Biochemist: The target is a bacterial glutaredoxin family protein.

Target sequence: MTKPIIEVYARKDCTICDSPKGCVLCNDVKDTLGRVGAEIPFQFKEVDIDASDDLFRRFNQDIPTVFINGKKAFKFKVDETEFRKKLRKEIIKAKLLSLRNQKAAT

Starting minibinder sequence: SLSERYRRRAFRLLRRILRILRRIIPRISARKRPYARRVFRLSRELLEEAMAGNVDYEEVLQMARMLRREVERVMQ

Folding the sequences together gives this model.
């Protein structure tokens, strides 16, 4: 069964000290993901928007942004209850697809 | 509203799926029973998520329709 993929678009370097709220927001999102990850398995990927001019242009005012399986799910803050709900929905979807593949084998 | 119509249809369908599976699981072949139980568990999980709210009910309805197809396959 494939784990959901959670991508957080952020800046790795907190040299943006002119906006200490940005660092707090990214850390808060990662803390929330860590707490949920202890209970519900998912793959975590951090996308550094400074690694690409295109990513910076698209996301420089929208960090952190959280994607679940390629779909934008949260921006700036992650409500833990909503994140758990969205994860469980993706897990159910993956299980449905797996059921159809298993049925085809019989 | 459109969302409320999707919600009512999704709930009705999921409850029907659960009622059907509850009746047929003890009566179908032992070979099919584990698959039918998995479909039942997933249908129950989906209904619980929908009842908790903050979901896209159109997506829930689409997933419920996929589960209905699996029930139909079990009954074949």
């Amino acid at each position: 069964m494939t784990k959901p993929i959670i991508e957080v678009y952020a800046r790795k370097d907190c040299t943006i000290c002119d906006s200490p709220k940005g660092c707090v927001l990214c850390n808060d999102v990662k803390d929330t993901l860590g707490r949920v990850g202890a209970e519900i398995p998912f793959q975590f990927k951090e996308v550094d928007i400074d690694a690409s001019d295109d990513l910076f242009r698209r996301f420089n005012q929208d960090i952190p942004t959280v994607f679940i399986n390629g779909k934008k799910a949260f921006k700036f803050k992650v409500d833990e209850t909503e994140f758990r709900k969205k994860l469980r929905k993706e897990i159910i979807k993956a299980k449905l697809l797996s059921l159809r593949n298993q049925k085809a084998a019989t | 509203s459109l969302s409320e119509r999707y919600r009512r249809r999704a709930f009705r369908l999921l409850r029907r799926i659960l009622r059907i599976l509850r009746r047929i699981i003890p009566r179908i072949s032992a070979r099919k029973r584990p698959y039918a139980r998995r479909v039942f568990r997933l249908s129950r999980e989906l209904l619980e998520e929908a009842m908790a709210g903050n979901v896209d009910y159109e997506e829930v309805l689409q997933m419920a329709r996929m589960l209905r197809r699996e029930v139909e396959r079990v009954m074949q």

Structural biologist: All the structures and binding changes we discuss are computed predictions rather than measurements.

Biochemist: What does Met63Asn do in the binder's third helix?

Structural biologist: It is predicted to impair binding. Met63 lies against the target's Lys89, Ile92, Lys93 and Leu96, whereas the asparagine variant cannot be placed reliably. A short, polar amide probably covers that nonpolar surface poorly. The starting design remains the template, the best design so far, on which the next substitution is made.

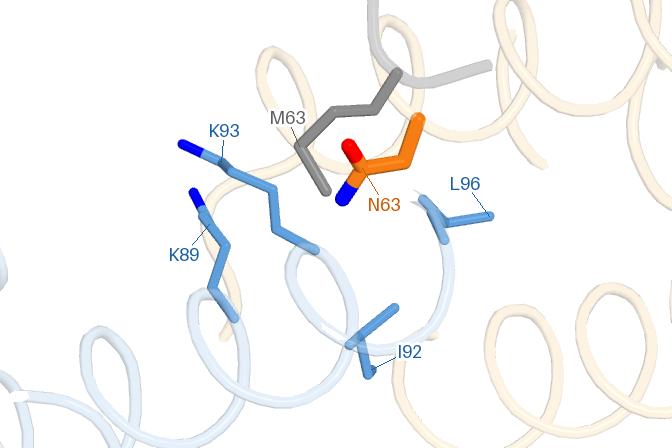
Met63Asn is shown with the old side chain in gray, the new one in orange, and target Lys89, Ile92, Lys93 and Leu96 in blue. Throughout, dashed lines are the polar contacts of just the one model drawn; the text goes by what most predictions agree on, which may be fewer bonds.

Biochemist: And Gly53Glu, in the loop before that helix?

Structural biologist: Predicted binding is essentially unchanged, so the template stays. The glycine backbone hydrogen-bonds to target Lys85, while glutamate finds no lasting partner. Binder Glu49 gains contact with target Ile92 and binder Met63 loses target Lys89, so gains and losses may cancel.

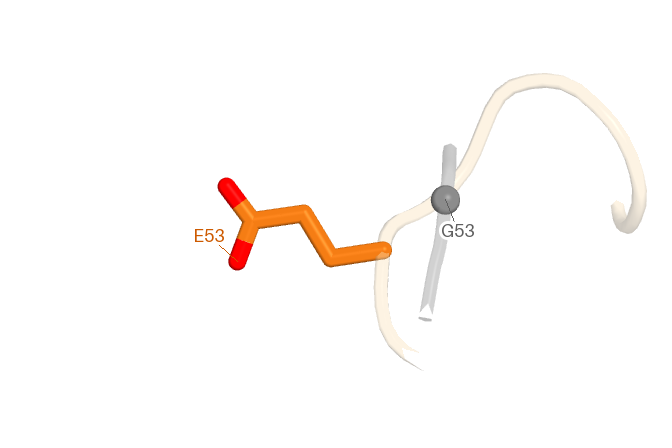
Gly53Glu is shown with the old binder superimposed on the new pose and no target residue near enough to draw.

Biochemist: How does Leu67Tyr fare in the third helix?

Structural biologist: This substitution is predicted to impair binding. Leu67 rests against target Leu96, and with tyrosine the binding arrangement becomes uncertain. The larger, hydroxyl-bearing ring may fit badly where two leucines meet.

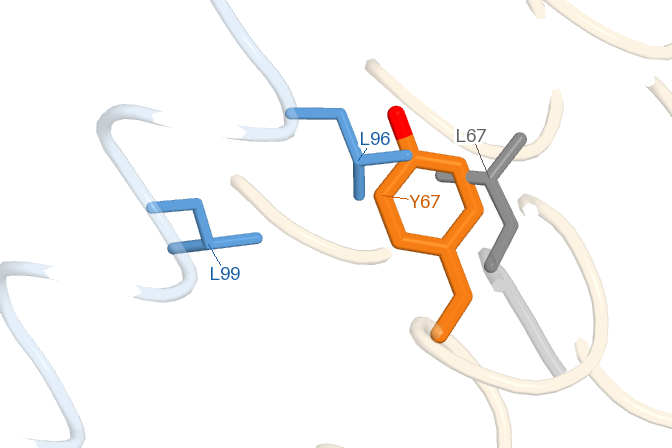
Leu67Tyr appears beside target Leu96 and Leu99.

Biochemist: What about Val39Ile, in the second helix?

Structural biologist: Binding is predicted to stay about the same, and valine is retained. Either side chain only grazes target Leu99, so the added carbon seems to find little to cover. Elsewhere, binder Leu42 and Met63 lose contact with target Leu96 and Lys89, respectively.

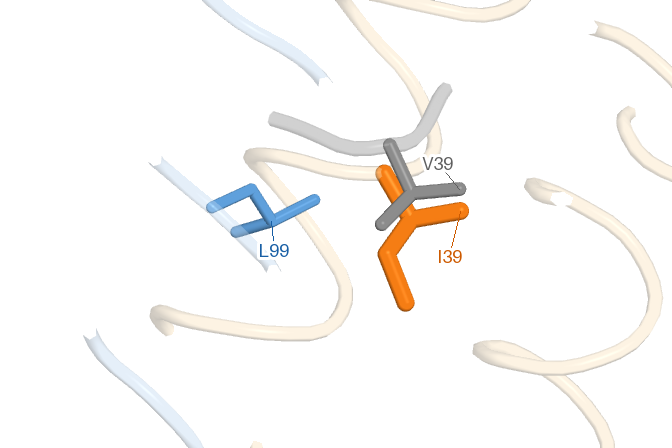
Val39Ile is shown near target Leu99.

Biochemist: What happens with Asn54Gly in the loop?

Structural biologist: It is predicted to improve binding greatly, and this variant becomes the template. Asn54 touches and hydrogen-bonds to target Glu82, whereas glycine only brushes Glu82 and Lys85. Binder Glu49 gains contact with target Ile92, and binder Asp56 forms a salt bridge with target Lys71, although binder Met63 loses target Lys89. Glycine allows backbone shapes that other residues resist, which may let the binder settle better as a whole.

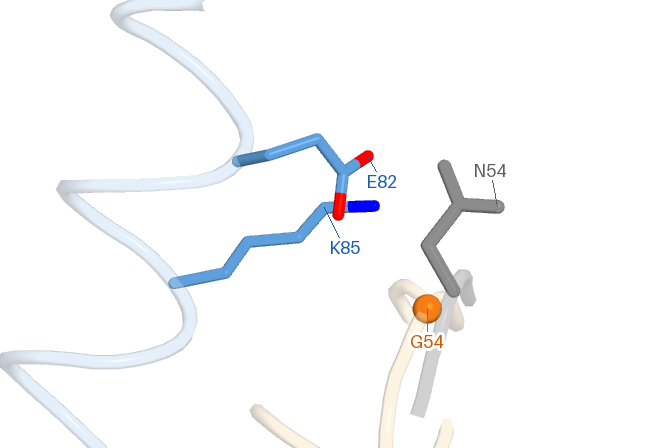
Asn54Gly is shown with target Glu82 and Lys85.

Biochemist: With Gly54 in place, what does Tyr35Glu do in the second helix?

Structural biologist: It is predicted to impair binding severely. Tyr35 lies against target Leu99 and Lys103, and the glutamate variant has no dependable placement. Although glutamate could attract a lysine, the ring's broad surface probably matters more here.

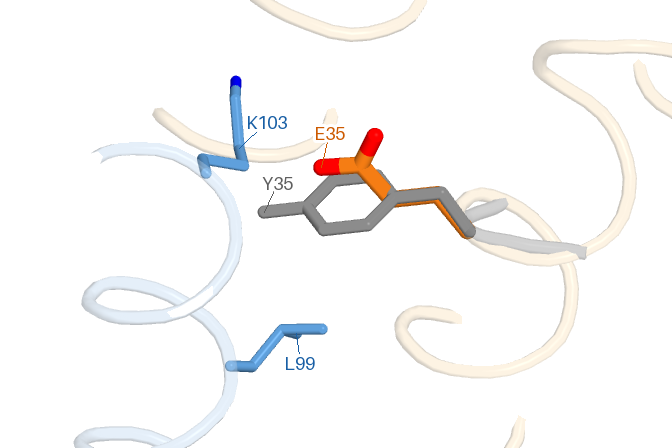
Tyr35Glu is superimposed on the template's pose, beside target Leu99 and Lys103.

Biochemist: And Glu70Asp, in the third helix?

Structural biologist: That is predicted to impair binding. Glu70 rests against target Arg100 in this template. Aspartate, one carbon shorter, forms a salt bridge with it instead, while binder Leu42 loses target Leu96. I infer that covering surface counts for more at this position than pairing charges.

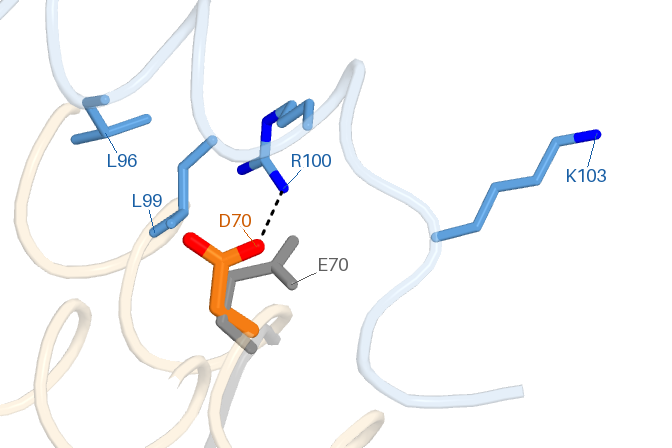
Glu70Asp appears with target Leu96, Leu99, Arg100 and Lys103.

Biochemist: Back in the loop, how does Gly53Ser compare?

Structural biologist: Serine is predicted to impair binding. It keeps the backbone hydrogen bond to target Lys85 and adds one from its side chain. However, binder Ala52 loses its own backbone bond to that lysine, and binder Glu49 no longer lies against target Arg88. The new bond may come at its neighbors' expense. Since glutamate is neutral in the earlier template, I cannot say that glycine is essential.

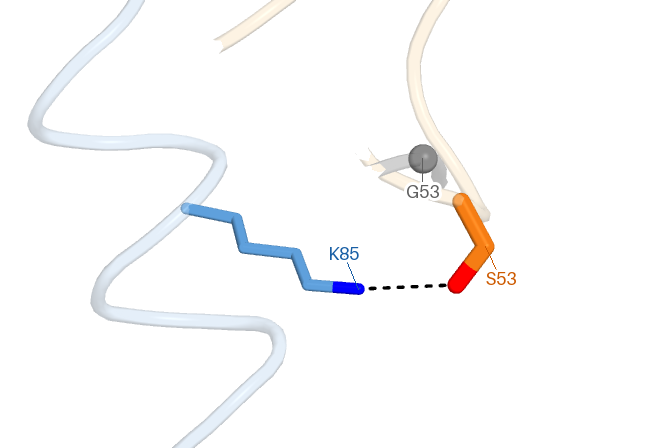
Gly53Ser is shown next to target Lys85.

Biochemist: What does the trial of Glu49Asp, in the second helix, show?

Structural biologist: The substitution is predicted to impair binding sharply. Glu49 lies across target Arg88 and Ile92 and forms a salt bridge with the arginine. With aspartate, no trustworthy complex emerges. The charge is the same, which suggests that reach and contact area are what is missing.

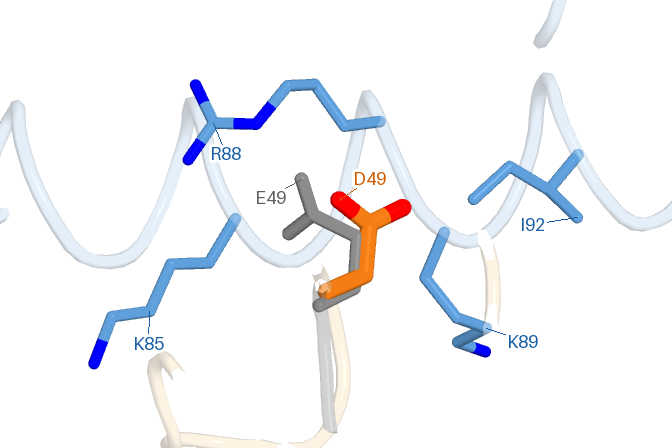
Glu49Asp is overlaid on the template's pose, with target Lys85, Arg88, Lys89 and Ile92.

Biochemist: And Arg38Leu, in the same helix?

Structural biologist: It too is predicted to impair binding greatly. Arg38 leans on target Leu99, and the leucine variant's position on the target is uncertain. Leucine would seem a natural partner for another leucine, so the contacts do not explain this result.

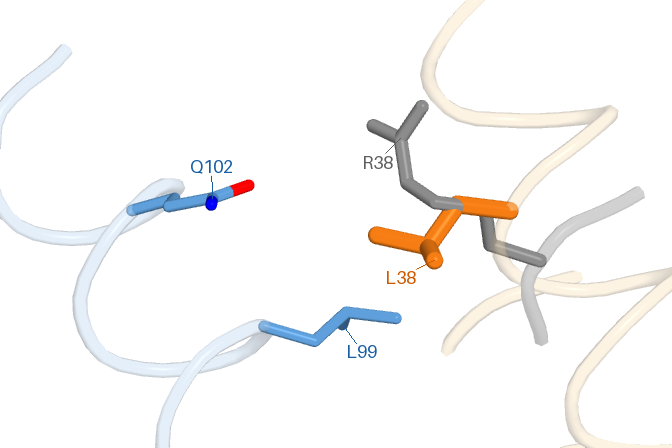
Arg38Leu is shown with target Leu99 and Gln102.

Biochemist: What is the effect of Glu49Phe?

Structural biologist: It is predicted to improve binding, so Phe49 joins Gly54 in the template. The salt bridge with target Arg88 goes, but the ring keeps contact with Arg88 and Ile92 and extends to Lys85 and Lys89. Lysine and arginine have hydrocarbon stems beneath their charged tips, so they can plausibly cradle a ring.

Binder Leu46 and Met63 also gain contact with target Ile92 and Leu96, respectively. Binder Ala52 loses its hydrogen bond to target Lys85 and binder Asp56 its salt bridge with target Lys71, while a potentially repulsive approach of binder Glu59 to target Glu90 disappears.

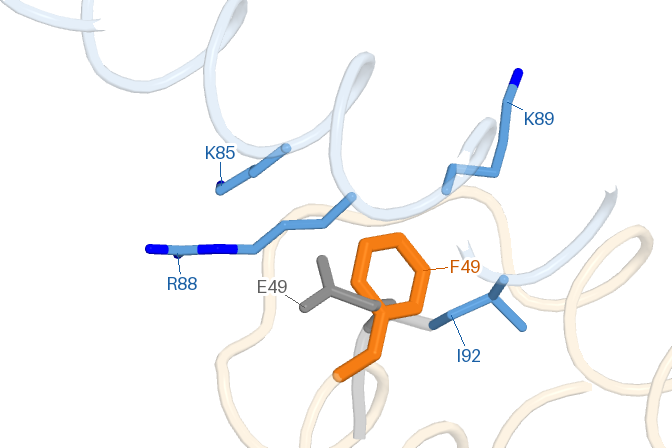
Glu49Phe appears among target Lys85, Arg88, Lys89 and Ile92.

Biochemist: What follows from Phe49Trp?

Structural biologist: It is predicted to leave binding much as it is, and Phe49 stays. Tryptophan touches the same target residues and adds a hydrogen bond to the backbone of target Lys85, a residue that binder Val55 now also contacts. Phenylalanine may already cover most of the useful surface.

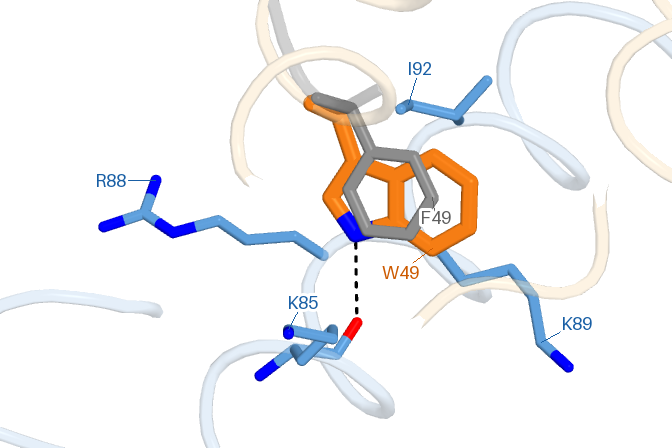
Phe49Trp is shown with target Lys85, Arg88, Lys89 and Ile92.

Biochemist: How about Glu59Arg, in the third helix?

Structural biologist: Reversing that charge is predicted to impair binding. Glu59 sits against target Lys89 and forms a salt bridge with it. Arginine gives up that pairing and comes close to target Lys71, so attraction is probably exchanged for repulsion.

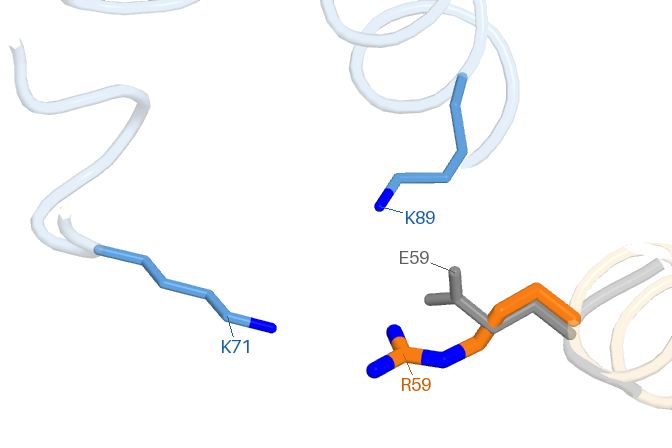
Glu59Arg is shown with target Lys71 and Lys89.

Biochemist: What does Glu45Trp do in the second helix?

Structural biologist: It is predicted to impair binding. Glu45 contacts target Ile92 and Lys95, forming a salt bridge with the latter. Tryptophan touches both and reaches target Ile91, but the bridge is gone and binder Phe49 loses target Arg88. The added nonpolar contact apparently does not repay those losses.

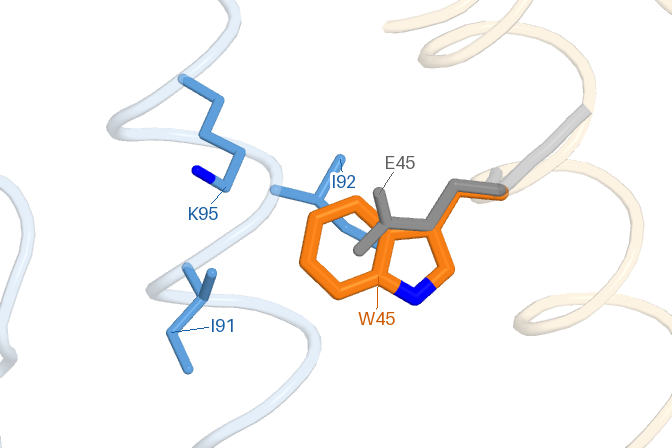
Glu45Trp appears beside target Ile91, Ile92 and Lys95.

Biochemist: And Glu70Leu, in the third helix?

Structural biologist: Leucine is predicted to improve binding and is carried into the template. With Phe49 present, Glu70 has no consistent target partner, whereas Leu70 nestles against target Leu99 and Arg100. In the binder's second helix, Arg31 gains a backbone-to-backbone hydrogen bond with target Thr106, Lys32 meets target Ala105, and Tyr35 meets target Gln102. Together with the aspartate result, this suggests that position 70 benefits more from nonpolar surface than from negative charge.

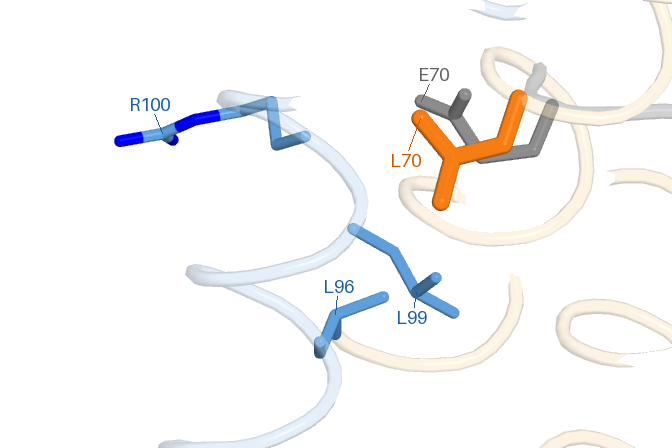
Glu70Leu is shown with target Leu96, Leu99 and Arg100.

Biochemist: On that template, what does Arg38Ser do?

Structural biologist: No appreciable change in binding is predicted, so arginine stays. Arg38 touches target Leu99 and now hydrogen-bonds to target Gln102; serine keeps only the leucine contact. Binder Arg31 and Arg73 also lose hydrogen bonds to the backbones of target Thr106 and Gln102, respectively. These bonds near the target's tail appear dispensable here.

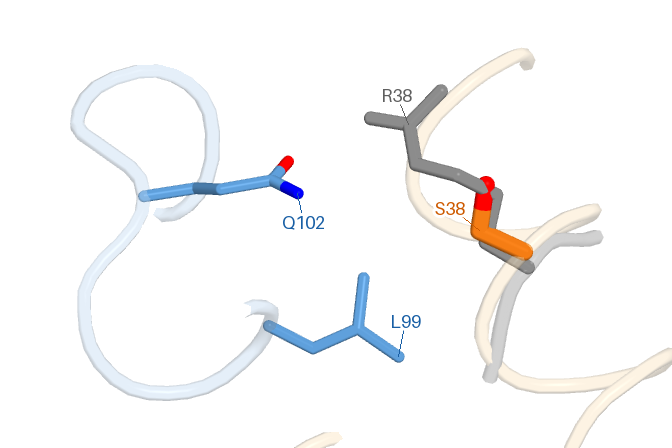
Arg38Ser appears beside target Leu99 and Gln102.

Biochemist: And Arg38Tyr?

Structural biologist: Tyrosine is predicted to impair binding, leaving the template as it is. Like serine, it keeps contact with target Leu99 without bonding to Gln102, and binder Arg31 loses its backbone pairing with target Thr106. In addition, binder Tyr35 loses target Gln102 and binder Leu42 loses target Leu99. A bulky hydrophobic residue here may disturb its neighbors, which would also fit the leucine result in an earlier template.

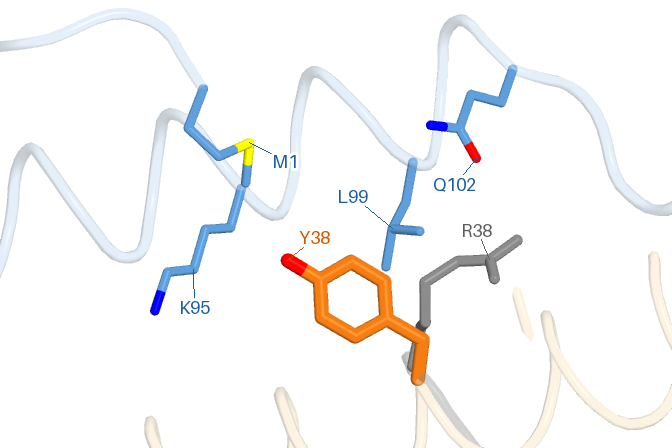
Arg38Tyr is shown with target Met1, Lys95, Leu99 and Gln102.

Biochemist: Which design ranks highest overall?

Structural biologist: The one carrying Asn54Gly, Glu49Phe and Glu70Leu. Together, these substitutions are predicted to improve binding greatly over the start, and the interface is modelled with confidence.

Final sequence: SLSERYRRRAFRLLRRILRILRRIIPRISARKRPYARRVFRLSRELLEFAMAGGVDYEEVLQMARMLRRLVERVMQ

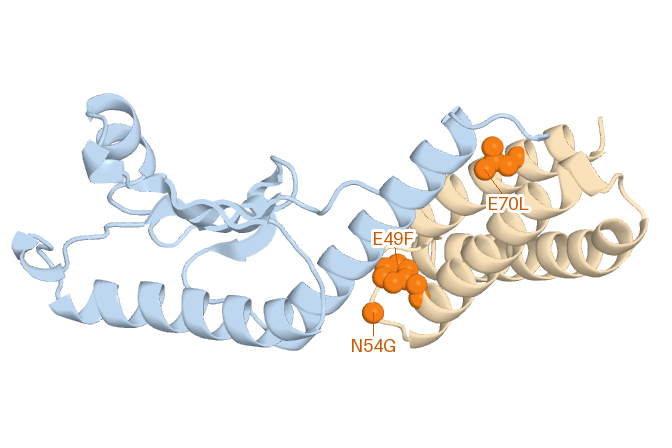
The whole final complex shows the target in pale blue and the binder in pale orange, with the substitutions Glu49Phe, Asn54Gly and Glu70Leu as orange spheres.

Biochemist: So what does this target want from a binder?

Structural biologist: The predictions favor a nonpolar face along the target helix bearing Ile92, Leu96 and Leu99, supplied by binder Leu42, Leu46, Met63, Met66, Leu67 and Leu70. Aromatic binder residues flank that face: Tyr35 lies by target Leu99 and Lys103, and phenylalanine or tryptophan at position 49 covers target Ile92 and the nearby lysine and arginine stems.

They also favor binder Glu45 and Glu59 opposite target Lys95 and Lys89, glycine at binder loop position 54, and arginine or serine at position 38.

On the binder, they argue against short polar replacements at 49, 63 and 70, glutamate at 35, serine at 53 and arginine at 59. Extra hydrophobic bulk needs care too: tryptophan at 45, tyrosine at 67, and leucine or tyrosine at 38 are all predicted to impair binding. A new hydrogen bond or salt bridge does not by itself improve predicted binding, so judge each substitution by what happens to the contacts around it as well.